The target was the sulfur carrier subunit of molybdopterin synthase, a small protein that delivers sulfur during molybdenum cofactor biosynthesis. The site in question spanned part of its β-sheet, a neighbouring helix and the C-terminal tail.

Target sequence: MIKVLFFASYRDRLGCDQLEVDAGVATVAALKEELAQRGELWKTILQDRKTLVAVNQVMTKDSASISDGDEVAFFPPVTGG

The binder was an antibody Fv, with these starting chains: VH: QVQLQESGPGLVKPSETLSLTCTVSGFSKNNYDYHWVRQAPGKGLEWLGVIFSPGIQQYNTPFTSRLTISVDTSKNQFSLKLSSVTAADTAVYYCARLGPFNGSHWGQGTLVTVSS VL: EIVLTQSPDFQSVTPKEKVTITCRASQSVGNLLHWYQQKPDQSPKLLIKHASTLQSGIPSRFSGSGSGTDFTLTINSLEAEDAATYYCQQDLDSYVTFGQGTKLEIK

Here is the predicted structure of the unmutated complex.
């Protein structure tokens, strides 16, 4: 199982702060593709190139590997002051 | 139920560091996003920044050189340090969990006065 | 940064009257615009979320409308307890901004 977290406006827009995925996904990019199939808003958020991601509390990229037991967090972009 | 309470000195001297702590009932070390917001007397709300559960901070641009937000998961606390303060930093400081998903949660606020 | 500009800054109002406060965003925030009420010496209190959704426990005389850049908070029949300062807030990104506030006083 992979634990997925959503923060800030993503949590509020999706109505979801966390979920678990038991698919055999190997990367953040693959996880994003699976989650995007949940609906149009999911697709919009997860395919936005500005979406930030962390794996096990370390900021990373869509190419990052993920394994069973990992925690993946998604955040909206920072637009500076 | 999430409850937040600010604590720290009410008086800070100019050029020193303002340091505040927010104690969070129901703190989750793996799933948090906590904000600091301040309000100068007679003025509006000013967002200072946020810390997310990976320990990632985002700051309001004017504060990026002076502001540090950190978390201590062992004490269910997060903190604010604002360096090189002046009288313009006199305000009520709030800690908060913003966003409407489960309602908005704010501390009571604490007045910090910057004065000689 | 997304700037939120409220109008008016201040309004003196009579009970039972309809009050309208506007908030304009410098760029589109979709429906990610929220309204807060703050009474003297109190923390802000959420009234309206996602432009138009009334927060639980808030009286039905409050309503919100708009999307994109132009938003309105309406109090349809003002009560004395509604004297407060009202703020709009956006959270489109991880970076939050508030409007400058609108103070309502009772005549």
């Amino acid at each position: 199982m992979i634990k997925v977290l959503f923060f800030a406006s993503y949590r509020d827009r999706l109505g979801c702060d966390q979920l678990e995925v038991d698919a055999g996904v190997a990367t953040v990019a693959a996880l994003k593709e699976e989650l995007a199939q949940r609906g149009e808003l999911w697709k919009t958020i997860l395919q936005d190139r500005k979406t930030l991601v962390a794996v096990n509390q370390v900021m990373t990229k869509d190419s990052a590997s993920i394994s069973d037991g990992d925690e993946v967090a998604f955040f909206p972009p920072v637009t500076g002051g | 139920q999430v409850q937040l309470q600010e604590s720290g000195p009410g008086l800070v001297k100019p050029s020193e560091t303002l340091s505040l702590t927010c104690t969070v009932s129901g703190f989750s070390k793996n799933n948090y996003d906590y904000h600091w917001v301040r309000q100068a007397p007679g003025k509006g709300l000013e967002w200072l920044g946020v810390i997310f559960s990976p320990g990632i901070q985002q700051y309001n641009t004017p504060f990026t050189s002076r502001l540090t937000i950190s978390v201590d998961t062992s004490k269910n606390q997060f903190s604010l340090k604002l360096s090189s303060v002046t009288a313009a930093d006199t305000a009520v400081y709030y800690c908060a969990r913003l966003g409407p998903f489960n309602g908005s949660h704010w501390g009571q606020g604490t007045l910090v006065t910057v004065s000689s | 940064e997304i700037v939120l500009t409220q109008s008016p800054d201040f309004q003196s109002v009579t009970p039972k009257e309809k009050v309208t406060i506007t908030c304009r965003a410098s760029q589109s925030v979709g429906n990610l615009l929220h309204w807060y009420q703050q009474k003297p010496d109190q923390s802000p209190k959420l009234l309206i979320k996602h432009a138009s959704t009334l927060q639980s426990g808030i009286p039905s005389r409050f309503s919100g409308s708009g999307s994109g850049t132009d938003f309105t908070l309406t109090i349809n029949s003002l009560e004395a307890e509604d004297a407060a300062t009202y703020y709009c807030q956006q959270d489109l990104d991880s970076y939050v901004t508030f409007g400058q506030g609108t103070k309502l006083e009772i005549k």

Residues are numbered sequentially along each chain, rather than by an antibody convention. Every structure and every effect on binding described here was computed, not measured.

The target presented two aromatic rings, F7 and F75, on its sheet, a charged run of R11, D12 and R13 on its helix, and P76, P77 and V78 in its tail. In the starting model, heavy-chain CDR-H2 lay on the sheet, CDR-H3 met the helix and the loop after it, and heavy-chain D33 formed a salt bridge with target R11. Light-chain CDR-L3 ran beside the tail.

Trial 1 combined heavy-chain P100G and F101R with light-chain G30L, and the binder was predicted to hold the target much as before. Heavy-chain F101 had lain against target R11, D12 and G15 through D17, whereas arginine only grazed D12 and D17. The new glycine hydrogen-bonded through its backbone to target D12, light-chain K49 gained a salt bridge to the same residue, and the new leucine brushed target R13. These gains may have offset the lost ring. The starting design was retained.

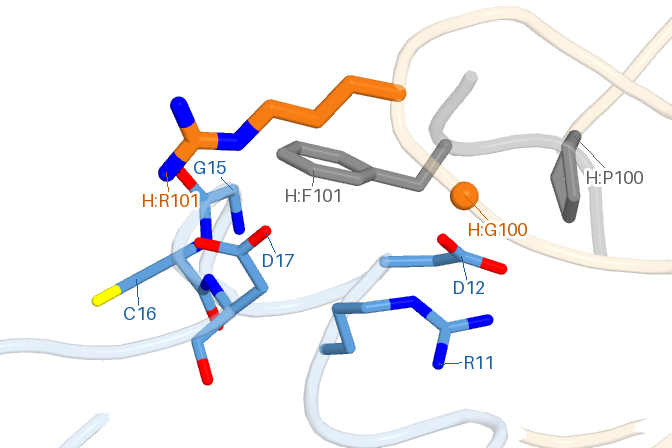
Heavy-chain F101R and P100G beside target R11, D12 and D17, with old side chains in gray, new ones in orange and target residues in blue. Only one of the repeated predictions is pictured each time, with dashes for its possible hydrogen bonds; only those that persist from model to model count as bonds in the text.

Introducing heavy-chain F101R with light-chain D93S in trial 2 gave looser predicted binding. Light-chain D93 had only skimmed target S9, P76 and P77, so the phenylalanine had more packing to lose. The variant could not be placed reliably, however, and the cause remained open.

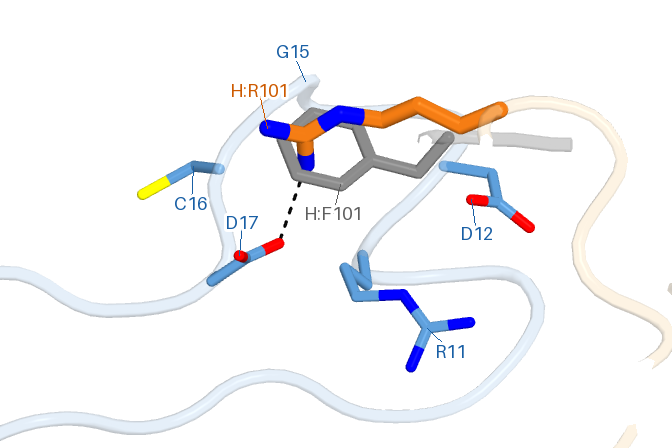
Heavy-chain F101R with target R11, D12, G15, C16 and D17.

Trial 3 made heavy-chain F52G and S53R together with light-chain S94G: predicted binding deteriorated sharply. Heavy-chain F52 had covered target F7, A8 and F75, with S53 at the edge of that patch, and light-chain S94 had hydrogen-bonded to the tail backbone. No dependable pose emerged. Two glycines plausibly removed support from both regions while making the loops more flexible.

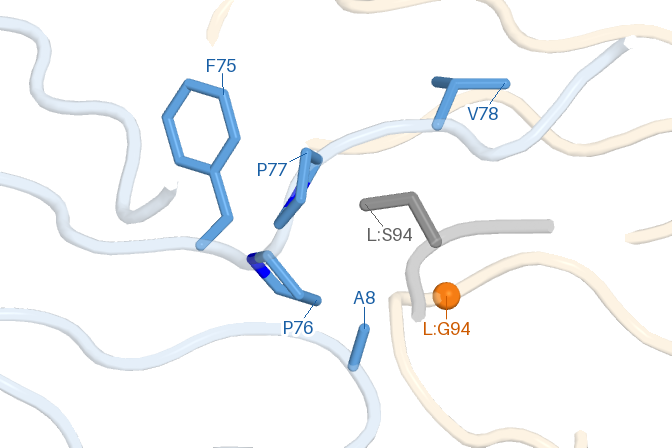
Light-chain S94G beside target A8 and F75 through V78.

When heavy-chain Q58S and G99R and light-chain L32F were introduced in trial 4, predicted binding declined. The glutamine had rested on target V78 and the leucine on target R13. An arginine in place of a glycine near target R11 could have brought both crowding and charge repulsion, but the modelled complex was too uncertain to show this.

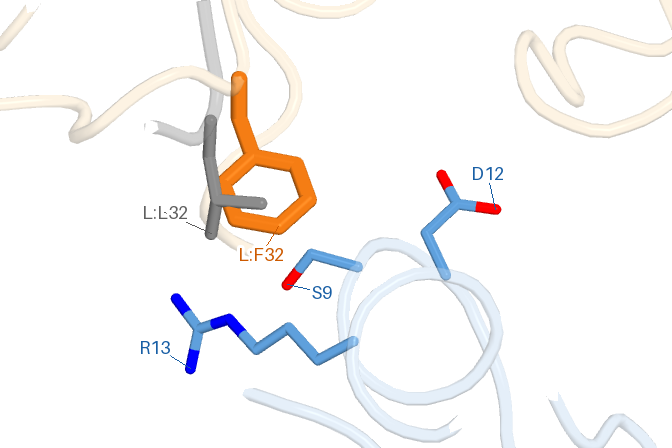
Light-chain L32F near target S9, D12 and R13.

The trial 5 variant, carrying heavy-chain K29G and light-chain L92W, seemed no different as a binder when modelled with the target. Heavy-chain position 29 made no lasting contact in either form. The tryptophan kept the backbone hydrogen bond to target S9 and added packing and a backbone bond with target R13. Elsewhere, new hydrogen bonds formed while heavy-chain contacts with target Q57 disappeared, suggesting an even exchange.

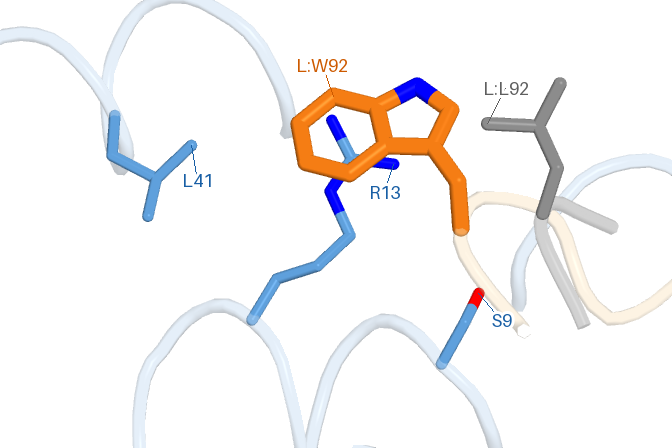
Light-chain L92W with target S9, R13 and L41.

With heavy-chain F52L and light-chain S94T in trial 6, the binder was expected to bind about as avidly as before. Leucine still lay against target F7 and F75, though no longer A8, and threonine preserved hydrogen bonding to the tail backbone. Each replacement kept the character of its predecessor, one hydrophobic and the other small and hydroxyl-bearing, which probably explained the tolerance.

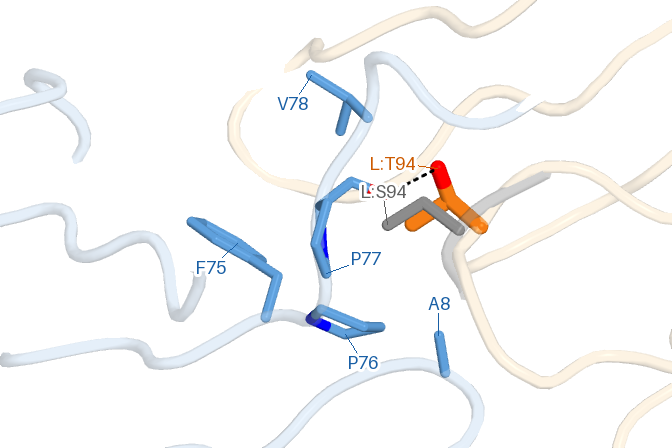
Light-chain S94T alongside target F75, P76, P77 and V78.

Introducing heavy-chain Y32P and P100R in trial 7 gave far looser predicted binding. The tyrosine had lightly touched target F7, and the proline had rested against target D12. Adding a proline to one loop while removing one from another may have reshaped both, although there was no trustworthy pose to confirm it.

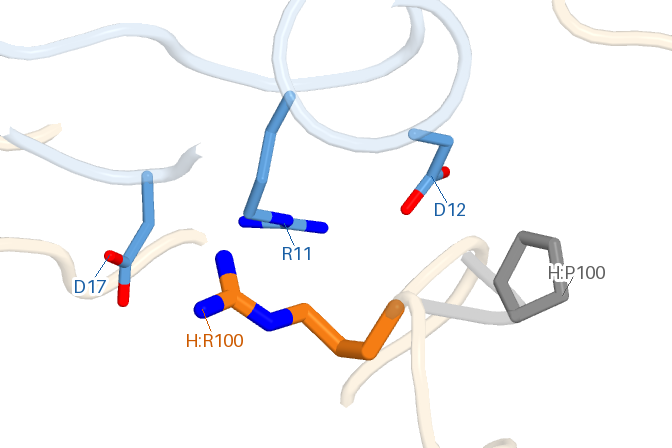
Heavy-chain P100R laid onto the earlier design's pose, near target R11, D12 and D17.

Trial 8 paired heavy-chain N31S and R97Y: predicted binding held steady. Tyrosine replaced a positive charge near target R11 with a hydrogen bond to it, ordinarily a favourable exchange. Serine, however, retained little of the asparagine's contact with target F7, and contacts with target Q57, A8 and G81 were lost elsewhere, perhaps cancelling the benefit.

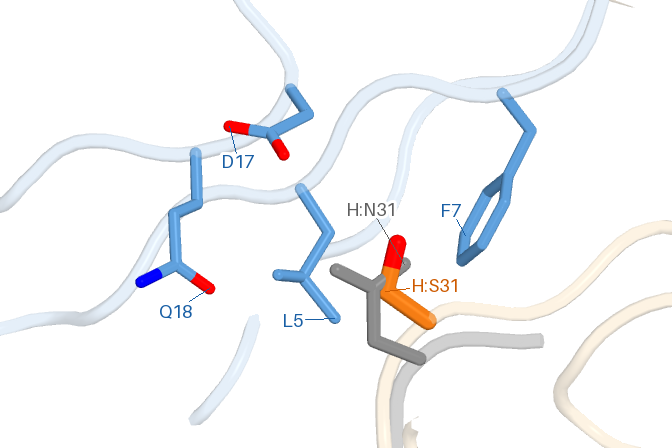
Heavy-chain N31S among target L5, F7, D17 and Q18.

When heavy-chain Y32T and light-chain L32Y and D93E were introduced in trial 9, predicted binding fell steeply. Of the original residues, only the leucine had been well packed, against target R13. The variant had no reliable placement, and the old contacts alone did not explain so large a loss.

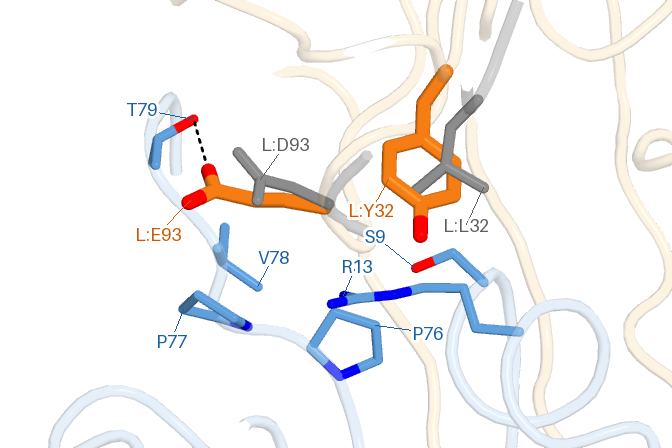
Light-chain D93E and L32Y with target S9, R13 and P76 through T79.

The trial 10 variant, with heavy-chain P54I and F101R, appeared in the model to be a stronger binder than the starting design. Proline had touched target A54, Q57 and F75, whereas the branched isoleucine settled against F7 and A73, a suitably nonpolar surface. Arginine now lay along target D12 and G15 and formed a salt bridge with D17, whose backbone also gained a hydrogen bond from heavy-chain N31. F101R had already accompanied a neutral result and a loss, so it was evidently no guarantee of improvement. Both changes were carried forward.

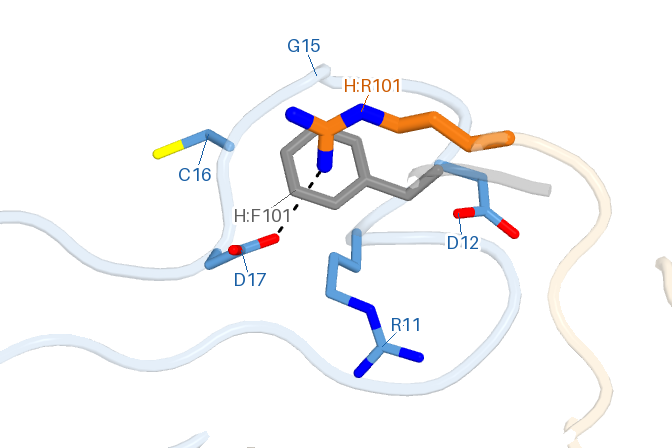
Heavy-chain F101R beside target R11, D12 and G15 through D17.

With heavy-chain R101K and light-chain S94R in trial 11, the binder was predicted to bind far less avidly than the best design so far. Lysine kept the positive charge but lost the salt bridge to target D17. The light-chain arginine spread over target F75, P76 and V78, but gave up the serine's backbone-to-backbone hydrogen bond with P77. The geometry of these polar contacts may have mattered more than the added packing.

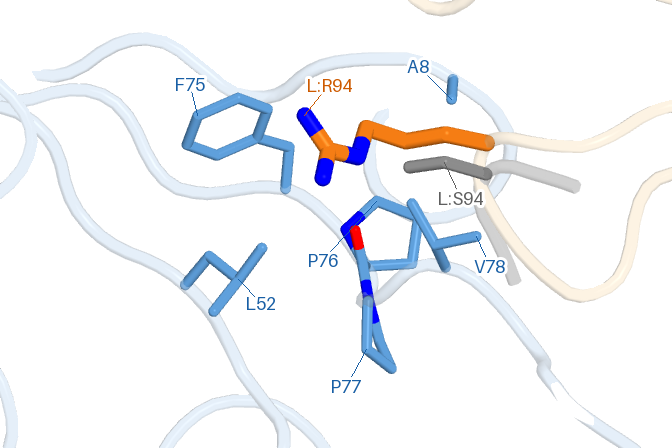
Light-chain S94R with target L52 and F75 through V78.

Introducing heavy-chain F52M and I54S in trial 12 produced much looser predicted binding. Both original side chains had pressed on target F7. A flexible methionine and a small polar serine would plausibly cover that ring less well, though the variant's position on the target was unresolved.

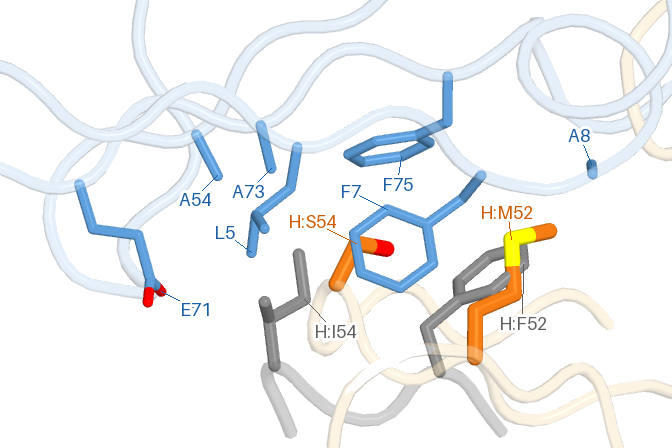
Heavy-chain I54S and F52M laid onto the earlier design's pose, near target F7, A73 and F75.

Trial 13 joined heavy-chain Q58F to light-chain L92I: predicted binding improved over the best design so far. Glutamine had reached only target V78, while phenylalanine spanned L52, F75 and V78, a hydrophobic cluster well suited to an aromatic ring. The isoleucine lost its predecessor's backbone hydrogen bond to target S9, and neighbouring light-chain D93 gained a hydrogen bond to target T79. The ring offered a plausible explanation, but neither change was tested alone. Both were kept.

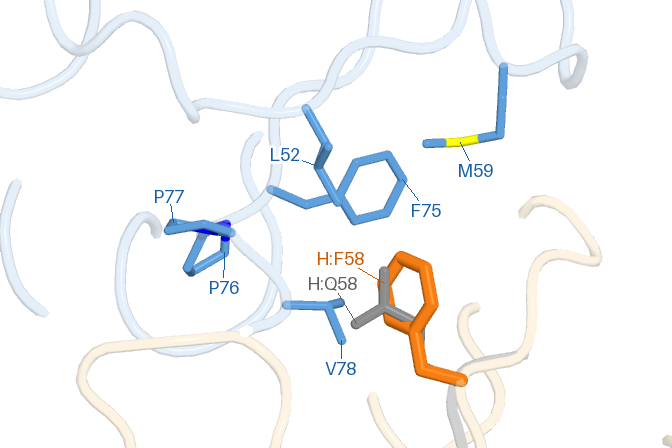
Heavy-chain Q58F among target L52, M59, F75 and V78.

When light-chain L32Q and D91H were introduced into that design in trial 14, predicted binding declined. Glutamine still rested on target R13, histidine only brushed target A8 and S9 where aspartate had brushed S9, and light-chain H50 gained a hydrogen bond to target D12. These contacts did not account for the decline.

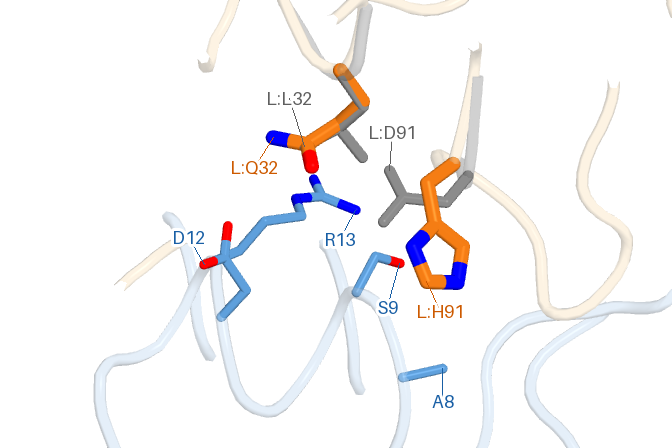
Light-chain L32Q and D91H near target A8, S9, D12 and R13.

The trial 15 variant, bearing heavy-chain S53N and I54Q, seemed a much weaker binder in the modelled complex. Heavy-chain position 53 stayed marginal, while the glutamine retained the isoleucine's contacts with target F7 and Q57 and also reached L5. Contact alone was apparently not enough. Burying an amide against a largely nonpolar surface may have cost hydration without supplying hydrogen bonds in return.

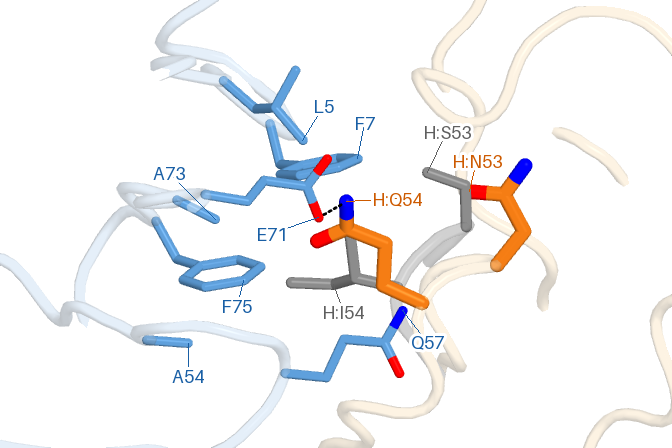
Heavy-chain I54Q and S53N with target L5, F7, Q57 and A73.

With heavy-chain P100D and light-chain D93N in trial 16, the binder was expected to hold the target about as well as before. The new aspartate lost the proline's contact with target D12, and the asparagine kept target P77 but released T79. A backbone hydrogen bond from heavy-chain G99 to target R11 and packing of light-chain S94 against target V78 may have compensated. Neither change was kept.

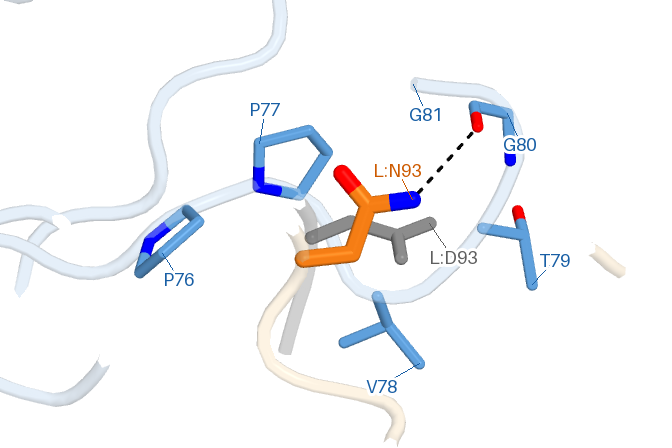
Light-chain D93N beside the target tail, P76 through G81.

Introducing heavy-chain D33E with light-chain D93S and Y95L in trial 17 gave tighter predicted binding. Glutamate preserved the salt bridge to target R11 and the hydrogen bond to the backbone of target A8, and its longer side chain also packed against A8. Serine exchanged packing on the tail and a bond to target T79 for a hydrogen bond to the P77 backbone, while leucine took over the tyrosine's contact with target V78. The gain may have come from several small adjustments in fit, and all three changes were carried forward.

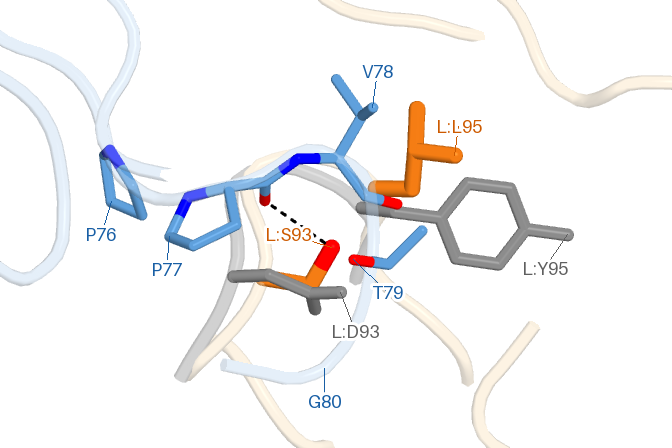
Light-chain D93S and Y95L alongside target P76 through G80.

Trial 18 made heavy-chain N30S, E33V and I54M: predicted binding deteriorated greatly against the best design so far. Heavy-chain position 30 had no stable contact before or after. Valine, lacking a carboxylate, lost both the salt bridge to target R11 and the hydrogen bond to A8. Methionine kept target Q57 but left F7 for A73, and heavy-chain N31 also lost its hold on F7. Either the missing acid or the reduced cover of F7 could have contributed.

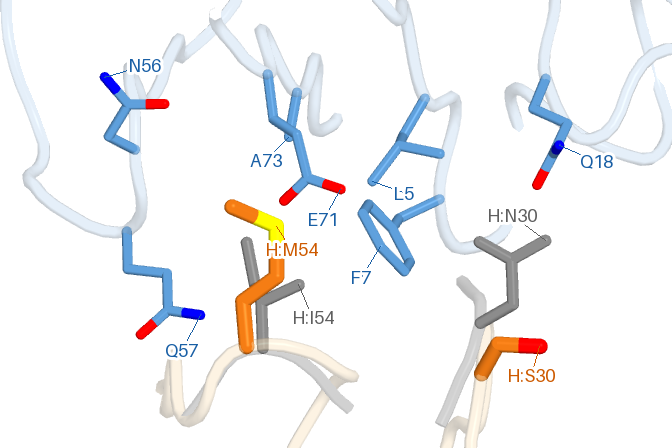
Heavy-chain I54M and N30S near target F7, Q57 and A73.

The best design overall was that of trial 17, which was predicted to bind far better than the starting design. It carried heavy-chain D33E, P54I, Q58F and F101R, and light-chain L92I, D93S and Y95L, and its interface was modelled with confidence.

Final sequence: VH: QVQLQESGPGLVKPSETLSLTCTVSGFSKNNYEYHWVRQAPGKGLEWLGVIFSIGIQFYNTPFTSRLTISVDTSKNQFSLKLSSVTAADTAVYYCARLGPRNGSHWGQGTLVTVSS VL: EIVLTQSPDFQSVTPKEKVTITCRASQSVGNLLHWYQQKPDQSPKLLIKHASTLQSGIPSRFSGSGSGTDFTLTINSLEAEDAATYYCQQDISSLVTFGQGTKLEIK

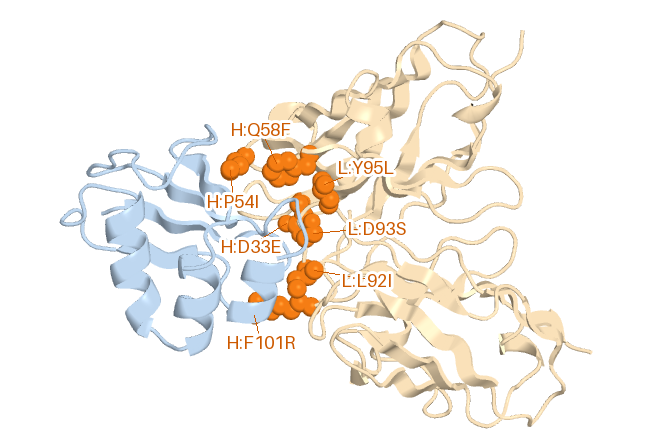
The whole final complex, with the target in pale blue, the binder in pale orange and side chains that differ from the start as orange spheres.

Because changes always came in groups, the preferences of single positions remained inferences. The predictions favoured a hydrophobic face of heavy-chain F52, I54, I56 and F58 over target F7, L52, M59, F75 and V78. Beside it they favoured an acid at heavy-chain position 33, glutamate in the best design, to engage target R11 and the A8 backbone. Along the tail they favoured small hydroxyl-bearing residues at light-chain positions 93 and 94, bonding to the backbone of target P76 and P77, with light-chain L95 against V78. Heavy-chain R101 could complement the acidic edge at target D12 and D17, although its salt bridge did not persist in the final model.

The changes to avoid were largely those that disturbed this arrangement. Heavy-chain position 52 tolerated leucine, but glycine and methionine accompanied large predicted losses. So did serine, glutamine and methionine at heavy-chain position 54, suggesting that shape mattered there as well as hydrophobicity. Every variant that replaced light-chain L32, the partner of target R13, also fared worse. The predictions likewise argued against glycine or arginine at light-chain position 94, and against removing the heavy-chain carboxylate that faced target R11.